# Variants of a nanobody against a C2 domain-containing protein

The target was a C2 domain-containing protein.

Target sequence: MENMEKYVVICYAVHEEKIERYKTFDNKKDAYIFVKEDSQNLYKQKSHNSDDDWNAKIDFTCGDDGVAYLSVDDKEYIWTWEVIEIN

Starting nanobody, numbered sequentially along the chain: EVQLVESGGGLVQAGGSLRLSCAASGFSIGPNNMGWYRQAPGKQRVVVASILGEVYKKYPDSVKGRFTISRDNAKNTVYLQMNSLKPEDTAVYYCAKMSFVLREAAHWGQGTQVTVSS

Co-folded model of the target and the binder:
Amino acid sequence: MENMEKYVVICYAVHEEKIERYKTFDNKKDAYIFVKEDSQNLYKQKSHNSDDDWNAKIDFTCGDDGVAYLSVDDKEYIWTWEVIEIN
Amino acid sequence: EVQLVESGGGLVQAGGSLRLSCAASGFSIGPNNMGWYRQAPGKQRVVVASILGEVYKKYPDSVKGRFTISRDNAKNTVYLQMNSLKPEDTAVYYCAKMSFVLREAAHWGQGTQVTVSS
């Protein structure tokens, strides 16, 4: 059985200029689901950790096109998710 | 279908200002890395502004301090405010949906001409 991965989801830590994690998929639908789940999980984690900081600003957006964005502490920490097709 | 439609170009005298608009459809600009490129006659298309989120903006030194990228998520529109225009800013300007990781445009519009007279 041949298992061909065609897509990679990359979670990029913009503030550190590095890939935080990635995962490959053989179809776009599963990659898009992973973007939504992984970004929402990080958003929830960061939201709970900053409950007592009244000046903290969290901005989270997740699109239907395999893209998500999260910033914490008024853009001091930024992550982006995207799906890249492997040729 | 992703579509990007640029407008607001025209003829302006050196030292003047223009504001370009980019209406996006088929996707939400909110989580996306968006940008503006320009292509002068006989030259390669080069980036002149990018925006990720509301405030993560980047510019090359040639336009820094003169150009400002912004967006309006409610209108799904990206803008480029161009001030202190110079003849060397003459180019076709393109709005782009960009890959942040690859630092490349994935989609662009048809462009809008900006001509700066001396």

All structures and effects on binding described here were computed by a prediction model, and none was measured.

## Round 1: Phe100Ile

Binder Phe100, in CDR3, lay against Tyr12, Val14 and Thr80 on the target's strands, and its backbone formed a hydrogen bond with target Glu82. With isoleucine in its place, predicted binding was weaker than for the starting design, which remained the parent (the best design so far, on which each swap was made). The variant could not be placed reliably on the target, but a smaller side chain may have covered this patch less well.

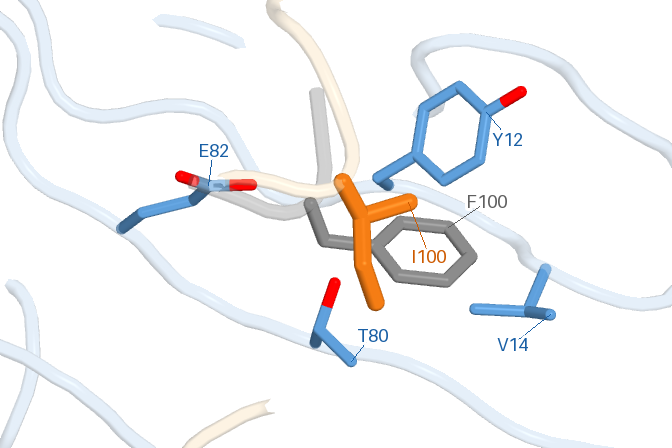
Phe100Ile beside target Tyr12, Val14, Thr80 and Glu82, with the old side chain in gray, the new one in orange and target residues in blue. Throughout, dashed lines are the polar contacts of just the one model drawn; a bond that most other predictions lack is treated as absent in the text.

## Round 2: Gly53Pro/Ser99Thr

Proline replaced Gly53 in CDR2, which grazed target Tyr69, and threonine replaced Ser99 in CDR3, which hydrogen-bonded to target Glu82. Predicted affinity was far lower, and both swaps were dropped. No dependable pose emerged. Proline could have distorted its loop, or the added methyl of threonine could have crowded the hydrogen bond, but the two effects could not be separated.

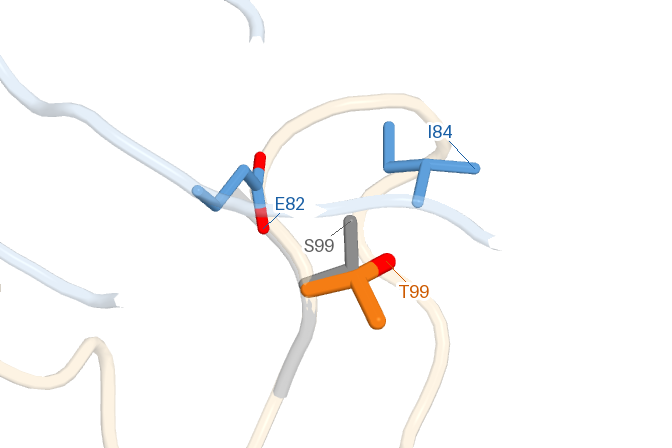
Ser99Thr, laid onto the parent's pose, with target Glu82 and Ile84.

## Round 3: Phe100Met

Methionine took the place of the Phe100 ring that covered target Tyr12, Val14 and Thr80. This variant was expected to be a weaker binder than the parent and was not kept. Its contacts were uncertain, although a flexible chain plausibly made a poor substitute for a rigid, flat ring.

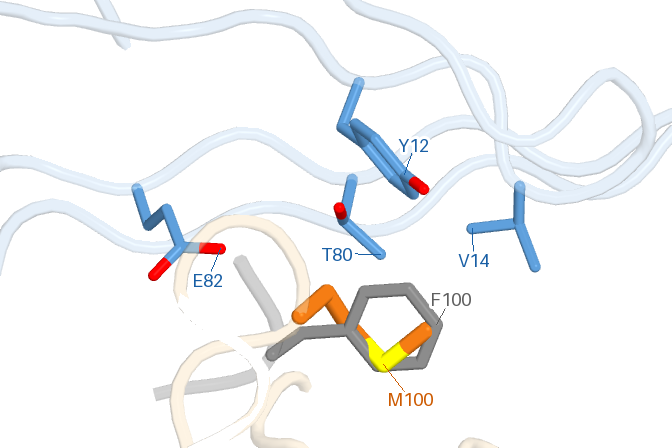
Phe100Met with target Tyr12, Val14, Thr80 and Glu82.

## Round 4: Val55Ile/Tyr56Arg

Two CDR2 residues changed together: Val55, which touched target Lys75, and Tyr56, which rested on target Val14 and Ile78. Predicted binding was much weaker, so the parent stood. The model found no convincing arrangement for the complex. Arginine would have brought a positive charge to a nonpolar patch near a lysine, a likely cost, though neither swap was tested alone.

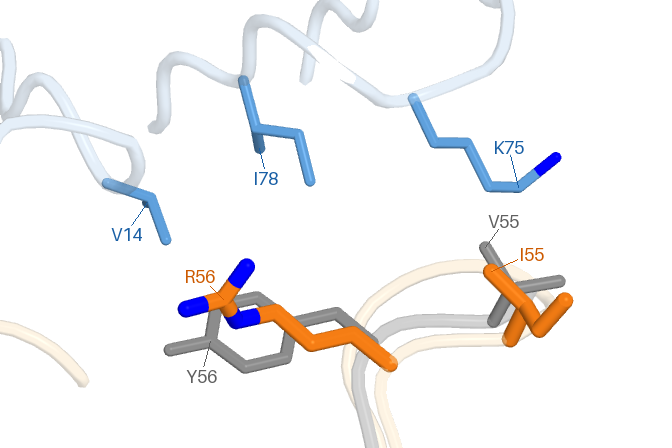
Val55Ile/Tyr56Arg with target Val14, Lys75 and Ile78.

## Round 5: Pro31Trp

In CDR1, Pro31 sat against target Thr61, Val67 and Ala68. Swapping it for tryptophan gave a far lower predicted affinity, and proline was retained. With no trustworthy pose, one could only infer that the bulky indole did not fit or that the loop relied on proline's stiffness.

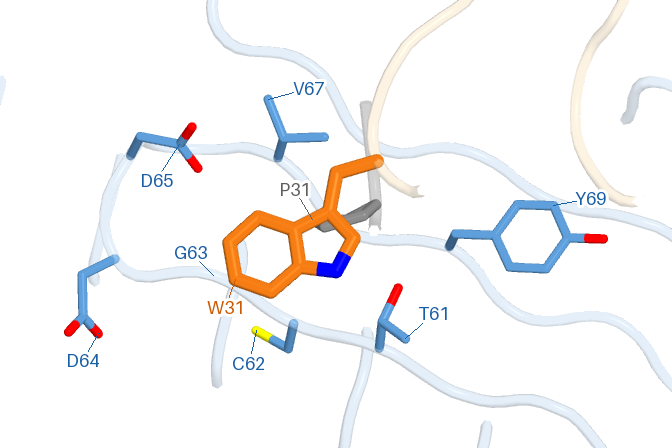
Pro31Trp with target residues including Thr61, Asp65, Val67 and Tyr69.

## Round 6: Gly53Tyr

Binder Gly53, in marginal contact with target Tyr69, became tyrosine. The result was expected to be a much weaker binder and was discarded. Its position on the target was unresolved. The loop may have needed either the small size of glycine or the unusual backbone angles it allows.

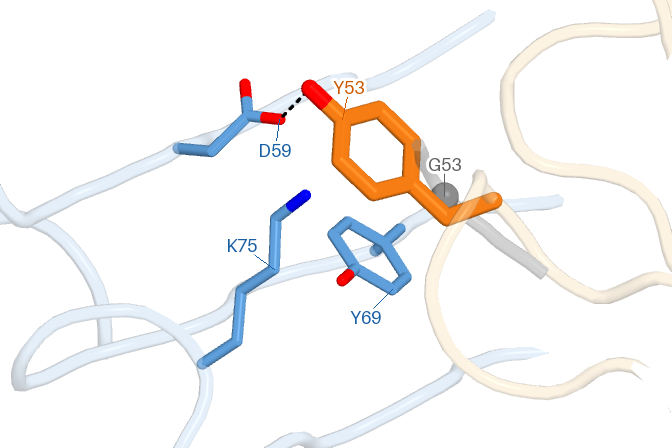
Gly53Tyr with target Asp59, Tyr69 and Lys75.

## Round 7: Val55Thr/Phe100Ile

This round combined threonine for Val55, next to target Lys75, with isoleucine for Phe100, over target Tyr12, Val14 and Thr80. Predicted binding was essentially unchanged, and the parent stayed. Thr55 still touched Lys75, while Ile100 kept Tyr12 and the backbone bond to target Glu82 but no longer reached Val14 or Thr80. Since Phe100Ile alone had been unfavorable, Val55Thr appeared to offset its cost.

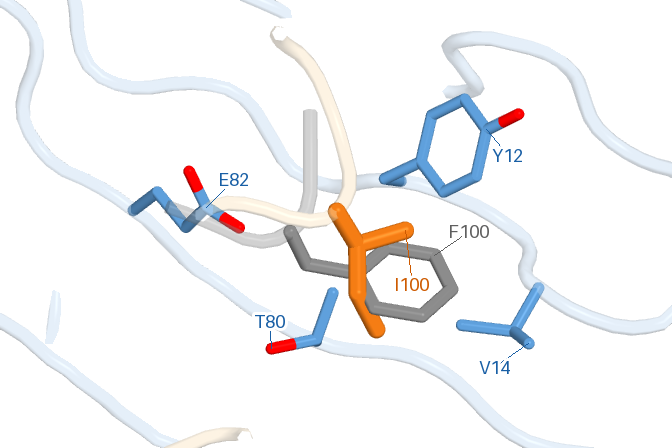
Phe100Ile in the double variant, with target Tyr12, Val14, Thr80 and Glu82.

## Round 8: Phe100Pro

Proline was substituted for Phe100, which met target Tyr12, Val14 and Thr80 with its ring and Glu82 with its backbone. Predicted affinity fell far below the parent's, and the swap was rejected. No reliable complex was obtained. Proline lacks both an aromatic ring and a backbone amide hydrogen, so it may have disrupted both kinds of contact.

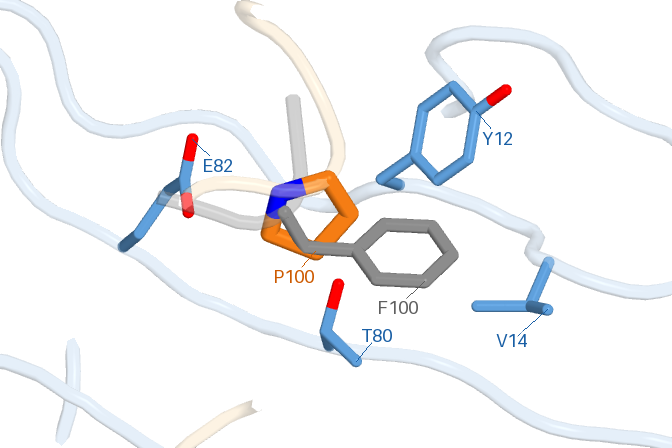
Phe100Pro with target Tyr12, Val14, Thr80 and Glu82.

## Round 9: Leu52Val

Leu52 in CDR2, which leaned on target Tyr69, was shortened to valine. Binding was predicted to be far weaker, and leucine stayed. The pose was too uncertain to interpret, but valine, which branches closer to the backbone, may have fallen short of the tyrosine ring.

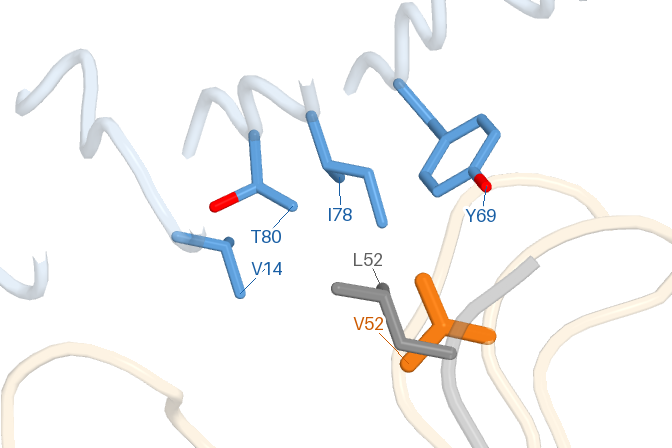
Leu52Val with target Val14, Tyr69, Ile78 and Thr80.

## Round 10: Val101Ile

Val101 in CDR3 nestled among target Ile10, Tyr12, Glu82 and Ile84 and made a backbone hydrogen bond to Glu82. With isoleucine there, predicted affinity was higher, and the variant became the parent. Ile101 touched the same four residues, although the backbone bond was no longer seen. Its extra carbon probably filled this largely hydrophobic site more completely.

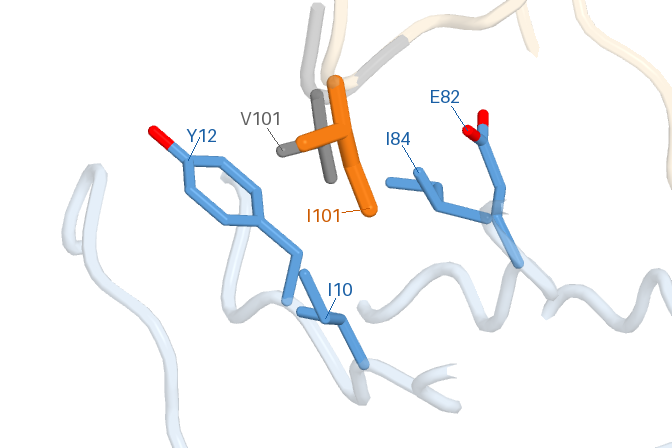
Val101Ile with target Ile10, Tyr12, Glu82 and Ile84.

## Round 11: Val55Thr

On the parent carrying Ile101, threonine replaced Val55, the neighbor of target Lys75. The variant was expected to be a stronger binder, and the swap was carried forward. Thr55 kept the same contact. A hydroxyl may have suited the surroundings of a charged lysine better than a methyl did, though no new hydrogen bond appeared. The result agreed with the compensation inferred in round 7.

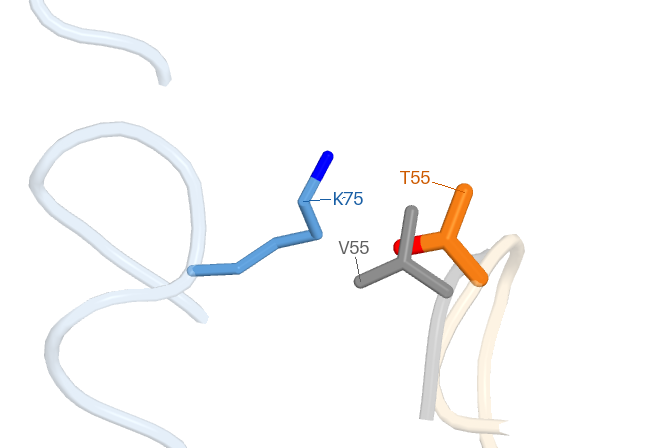
Val55Thr with target Lys75.

## Round 12: Arg103Gln/Ala106Leu

Arg103 and Ala106 in CDR3, neither in consistent contact with the target, became glutamine and leucine. Predicted binding was stronger, and both swaps joined Thr55 and Ile101 in the parent. The new residues made no lasting contact either, so the interface did not explain the gain, and neither swap could be credited alone.

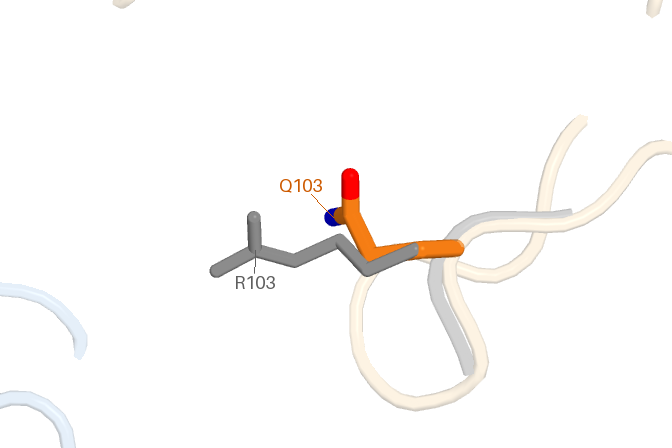
Arg103Gln, with no target residue near enough to be drawn.

## Round 13: Phe100Ile/Ile101Val

Isoleucine replaced Phe100, which covered target Tyr12, Val14 and Thr80, while Ile101, against target Ile10, Tyr12, Glu82 and Ile84, reverted to valine. Predicted affinity was much lower, and the parent was retained. Ile100 held Tyr12, Thr80 and the backbone bond to Glu82 but lost Val14, and Val101 kept all four partners. Shrinking two adjacent side chains probably loosened the packing, in line with rounds 1 and 10.

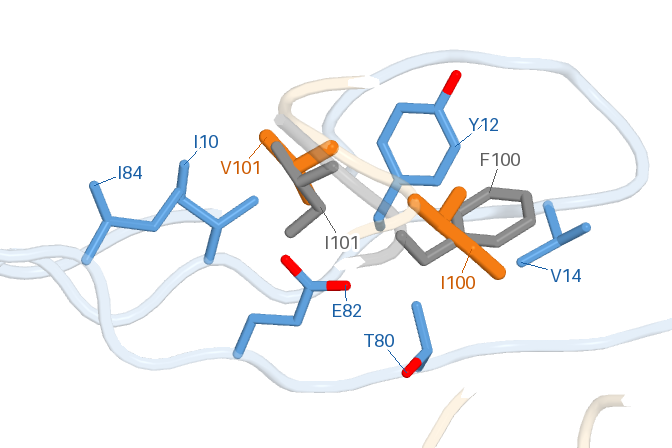
Phe100Ile/Ile101Val with target Ile10, Tyr12, Val14, Thr80, Glu82 and Ile84.

## Round 14: Leu102Phe

Leu102 in CDR3 lay against target Ile84. Its phenylalanine variant was expected to be a weaker binder and was set aside. Phe102 still touched Ile84, but binder Ile101 lost its own contact with that residue while regaining the backbone bond to target Glu82. The larger ring may have nudged its neighbor out of a better fit.

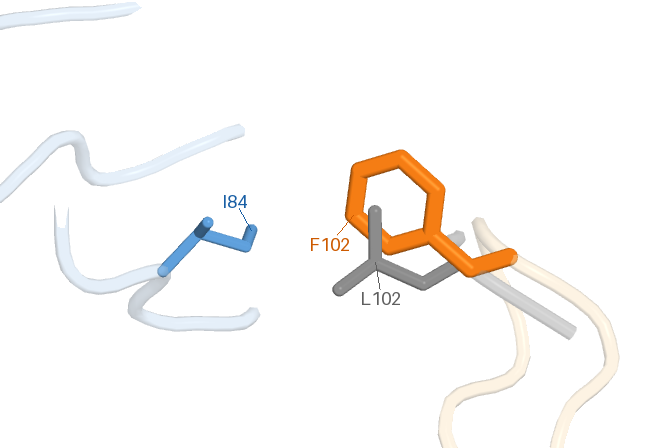
Leu102Phe with target Ile84.

## Round 15: Glu54Asp

In the parent, Glu54 in CDR2 lay along target Lys75 and formed a salt bridge with it, but also sat near the like-charged target Asp59. Shortening it to aspartate left predicted affinity about the same, and glutamate was kept. Asp54 lost Lys75 and remained near Asp59, which suggested that the salt bridge contributed little overall.

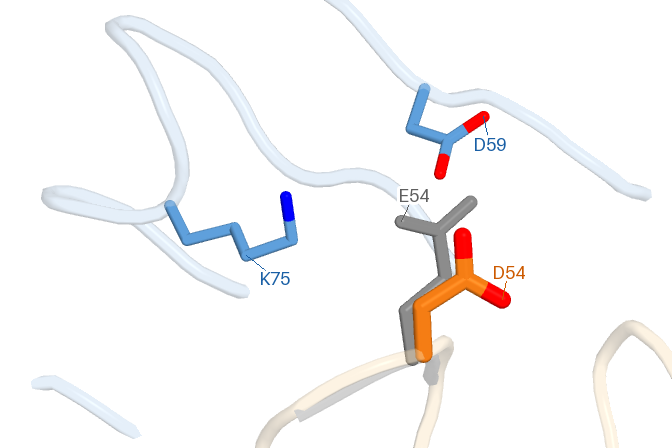
Glu54Asp with target Asp59 and Lys75.

## Round 16: Ser99Asn

Binder Ser99, a hydrogen-bond partner of target Glu82, was swapped for asparagine. Predicted binding weakened, so the parent did not change. Asn99 also bonded to Glu82, and the backbone bond from binder Ile101 to Glu82 returned. These contacts did not account for the loss, though a larger side chain may have been harder to accommodate.

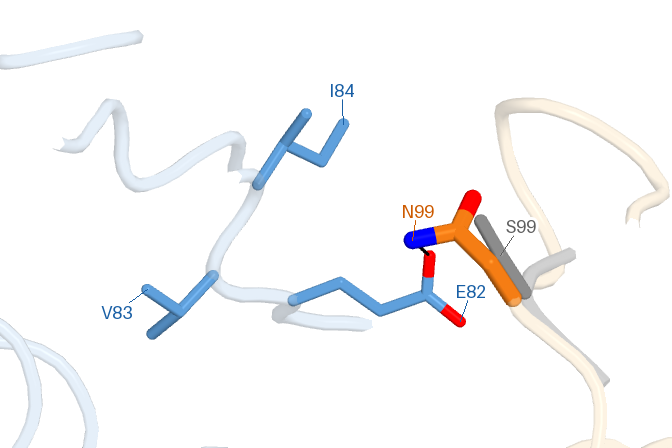
Ser99Asn with target Glu82, Val83 and Ile84.

## Round 17: Gly53Met

Methionine was introduced at Gly53, which only brushed target Tyr69. The variant's predicted affinity was far lower, and glycine was retained. Met53 made fuller contact with Tyr69, yet binder Phe100 lost target Thr80. A side chain here may have strained CDR2 or shifted the whole binder, a reading also compatible with the tyrosine and proline variants.

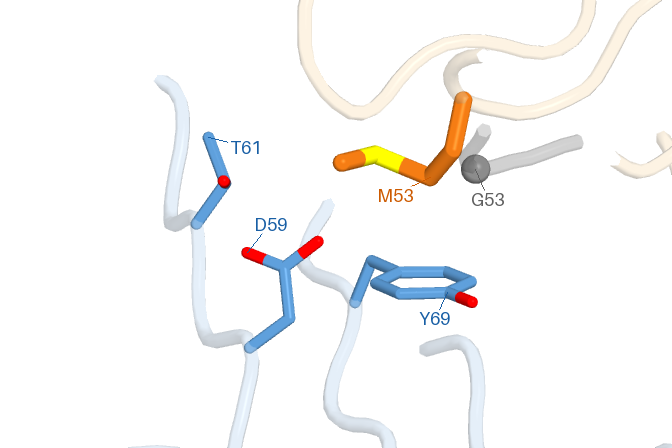
Gly53Met with target Asp59, Thr61 and Tyr69.

## Round 18: Asn32Phe

Asn32 in CDR1 hydrogen-bonded to target Asp65 and touched target Val67. With phenylalanine instead, the nanobody was expected to be a weaker binder, and the swap was not adopted. The ring lay against both residues but could not make the hydrogen bond, and the salt bridge from binder Lys97 to Asp65 also disappeared. Depriving that carboxylate of two polar partners probably caused the loss.

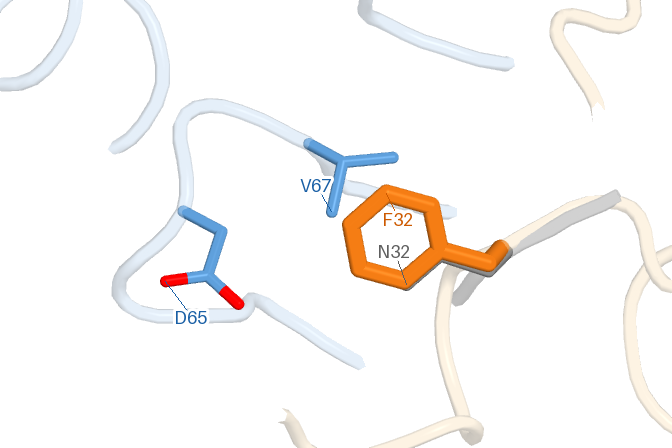
Asn32Phe with target Asp65 and Val67.

## The best design: Val55Thr/Val101Ile/Arg103Gln/Ala106Leu

The parent established in round 12 ranked highest in the series. Its predicted binding was far stronger than that of the starting design, and its interface was modelled with confidence.

Final sequence: EVQLVESGGGLVQAGGSLRLSCAASGFSIGPNNMGWYRQAPGKQRVVVASILGETYKKYPDSVKGRFTISRDNAKNTVYLQMNSLKPEDTAVYYCAKMSFILQEALHWGQGTQVTVSS

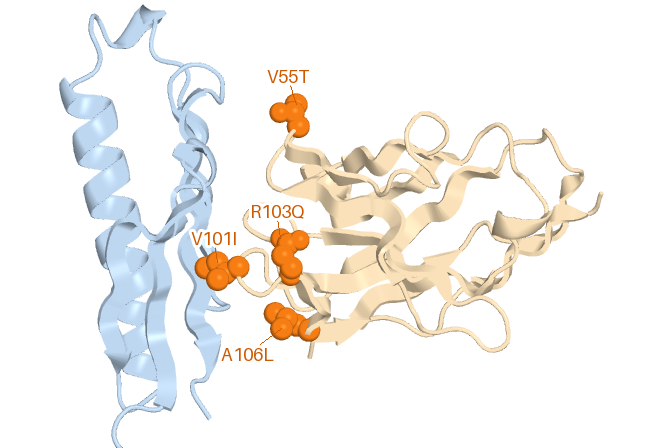
The whole final complex, with the target in pale blue, the binder in pale orange and the side chains that differ from the start as orange spheres.

## What the predictions favored

On the target strands bearing Ile10, Tyr12, Val14, Thr80 and Ile84, the predictions favored closely fitted hydrophobic residues in CDR3. Binder position 100 did better with phenylalanine than with isoleucine, methionine or especially proline, position 101 with isoleucine than valine, and position 102 with leucine than phenylalanine. Target Glu82 was served by the backbone of binder Phe100 and by a small polar residue at 99, where serine outranked asparagine.

In CDR2, the preferred arrangement was a full-length leucine at 52 against target Tyr69 and Thr80, glycine at 53, and threonine rather than valine at 55 beside target Lys75. Binder Tyr56 covered target Val14 and Ile78, although the evidence against arginine there came only from a paired swap. Position 54 accepted either acidic residue. In CDR1, the predictions favored compact Pro31 and polar Asn32, which joined Lys97 of CDR3 in engaging target Asp65. Binder Gln103 and Leu106 were favored as a pair despite having no steady contact with the target.

By these predictions, the changes to avoid were bulk at binder positions 31 and 53, smaller side chains at 52, 100 and 101, and a nonpolar ring against target Asp65.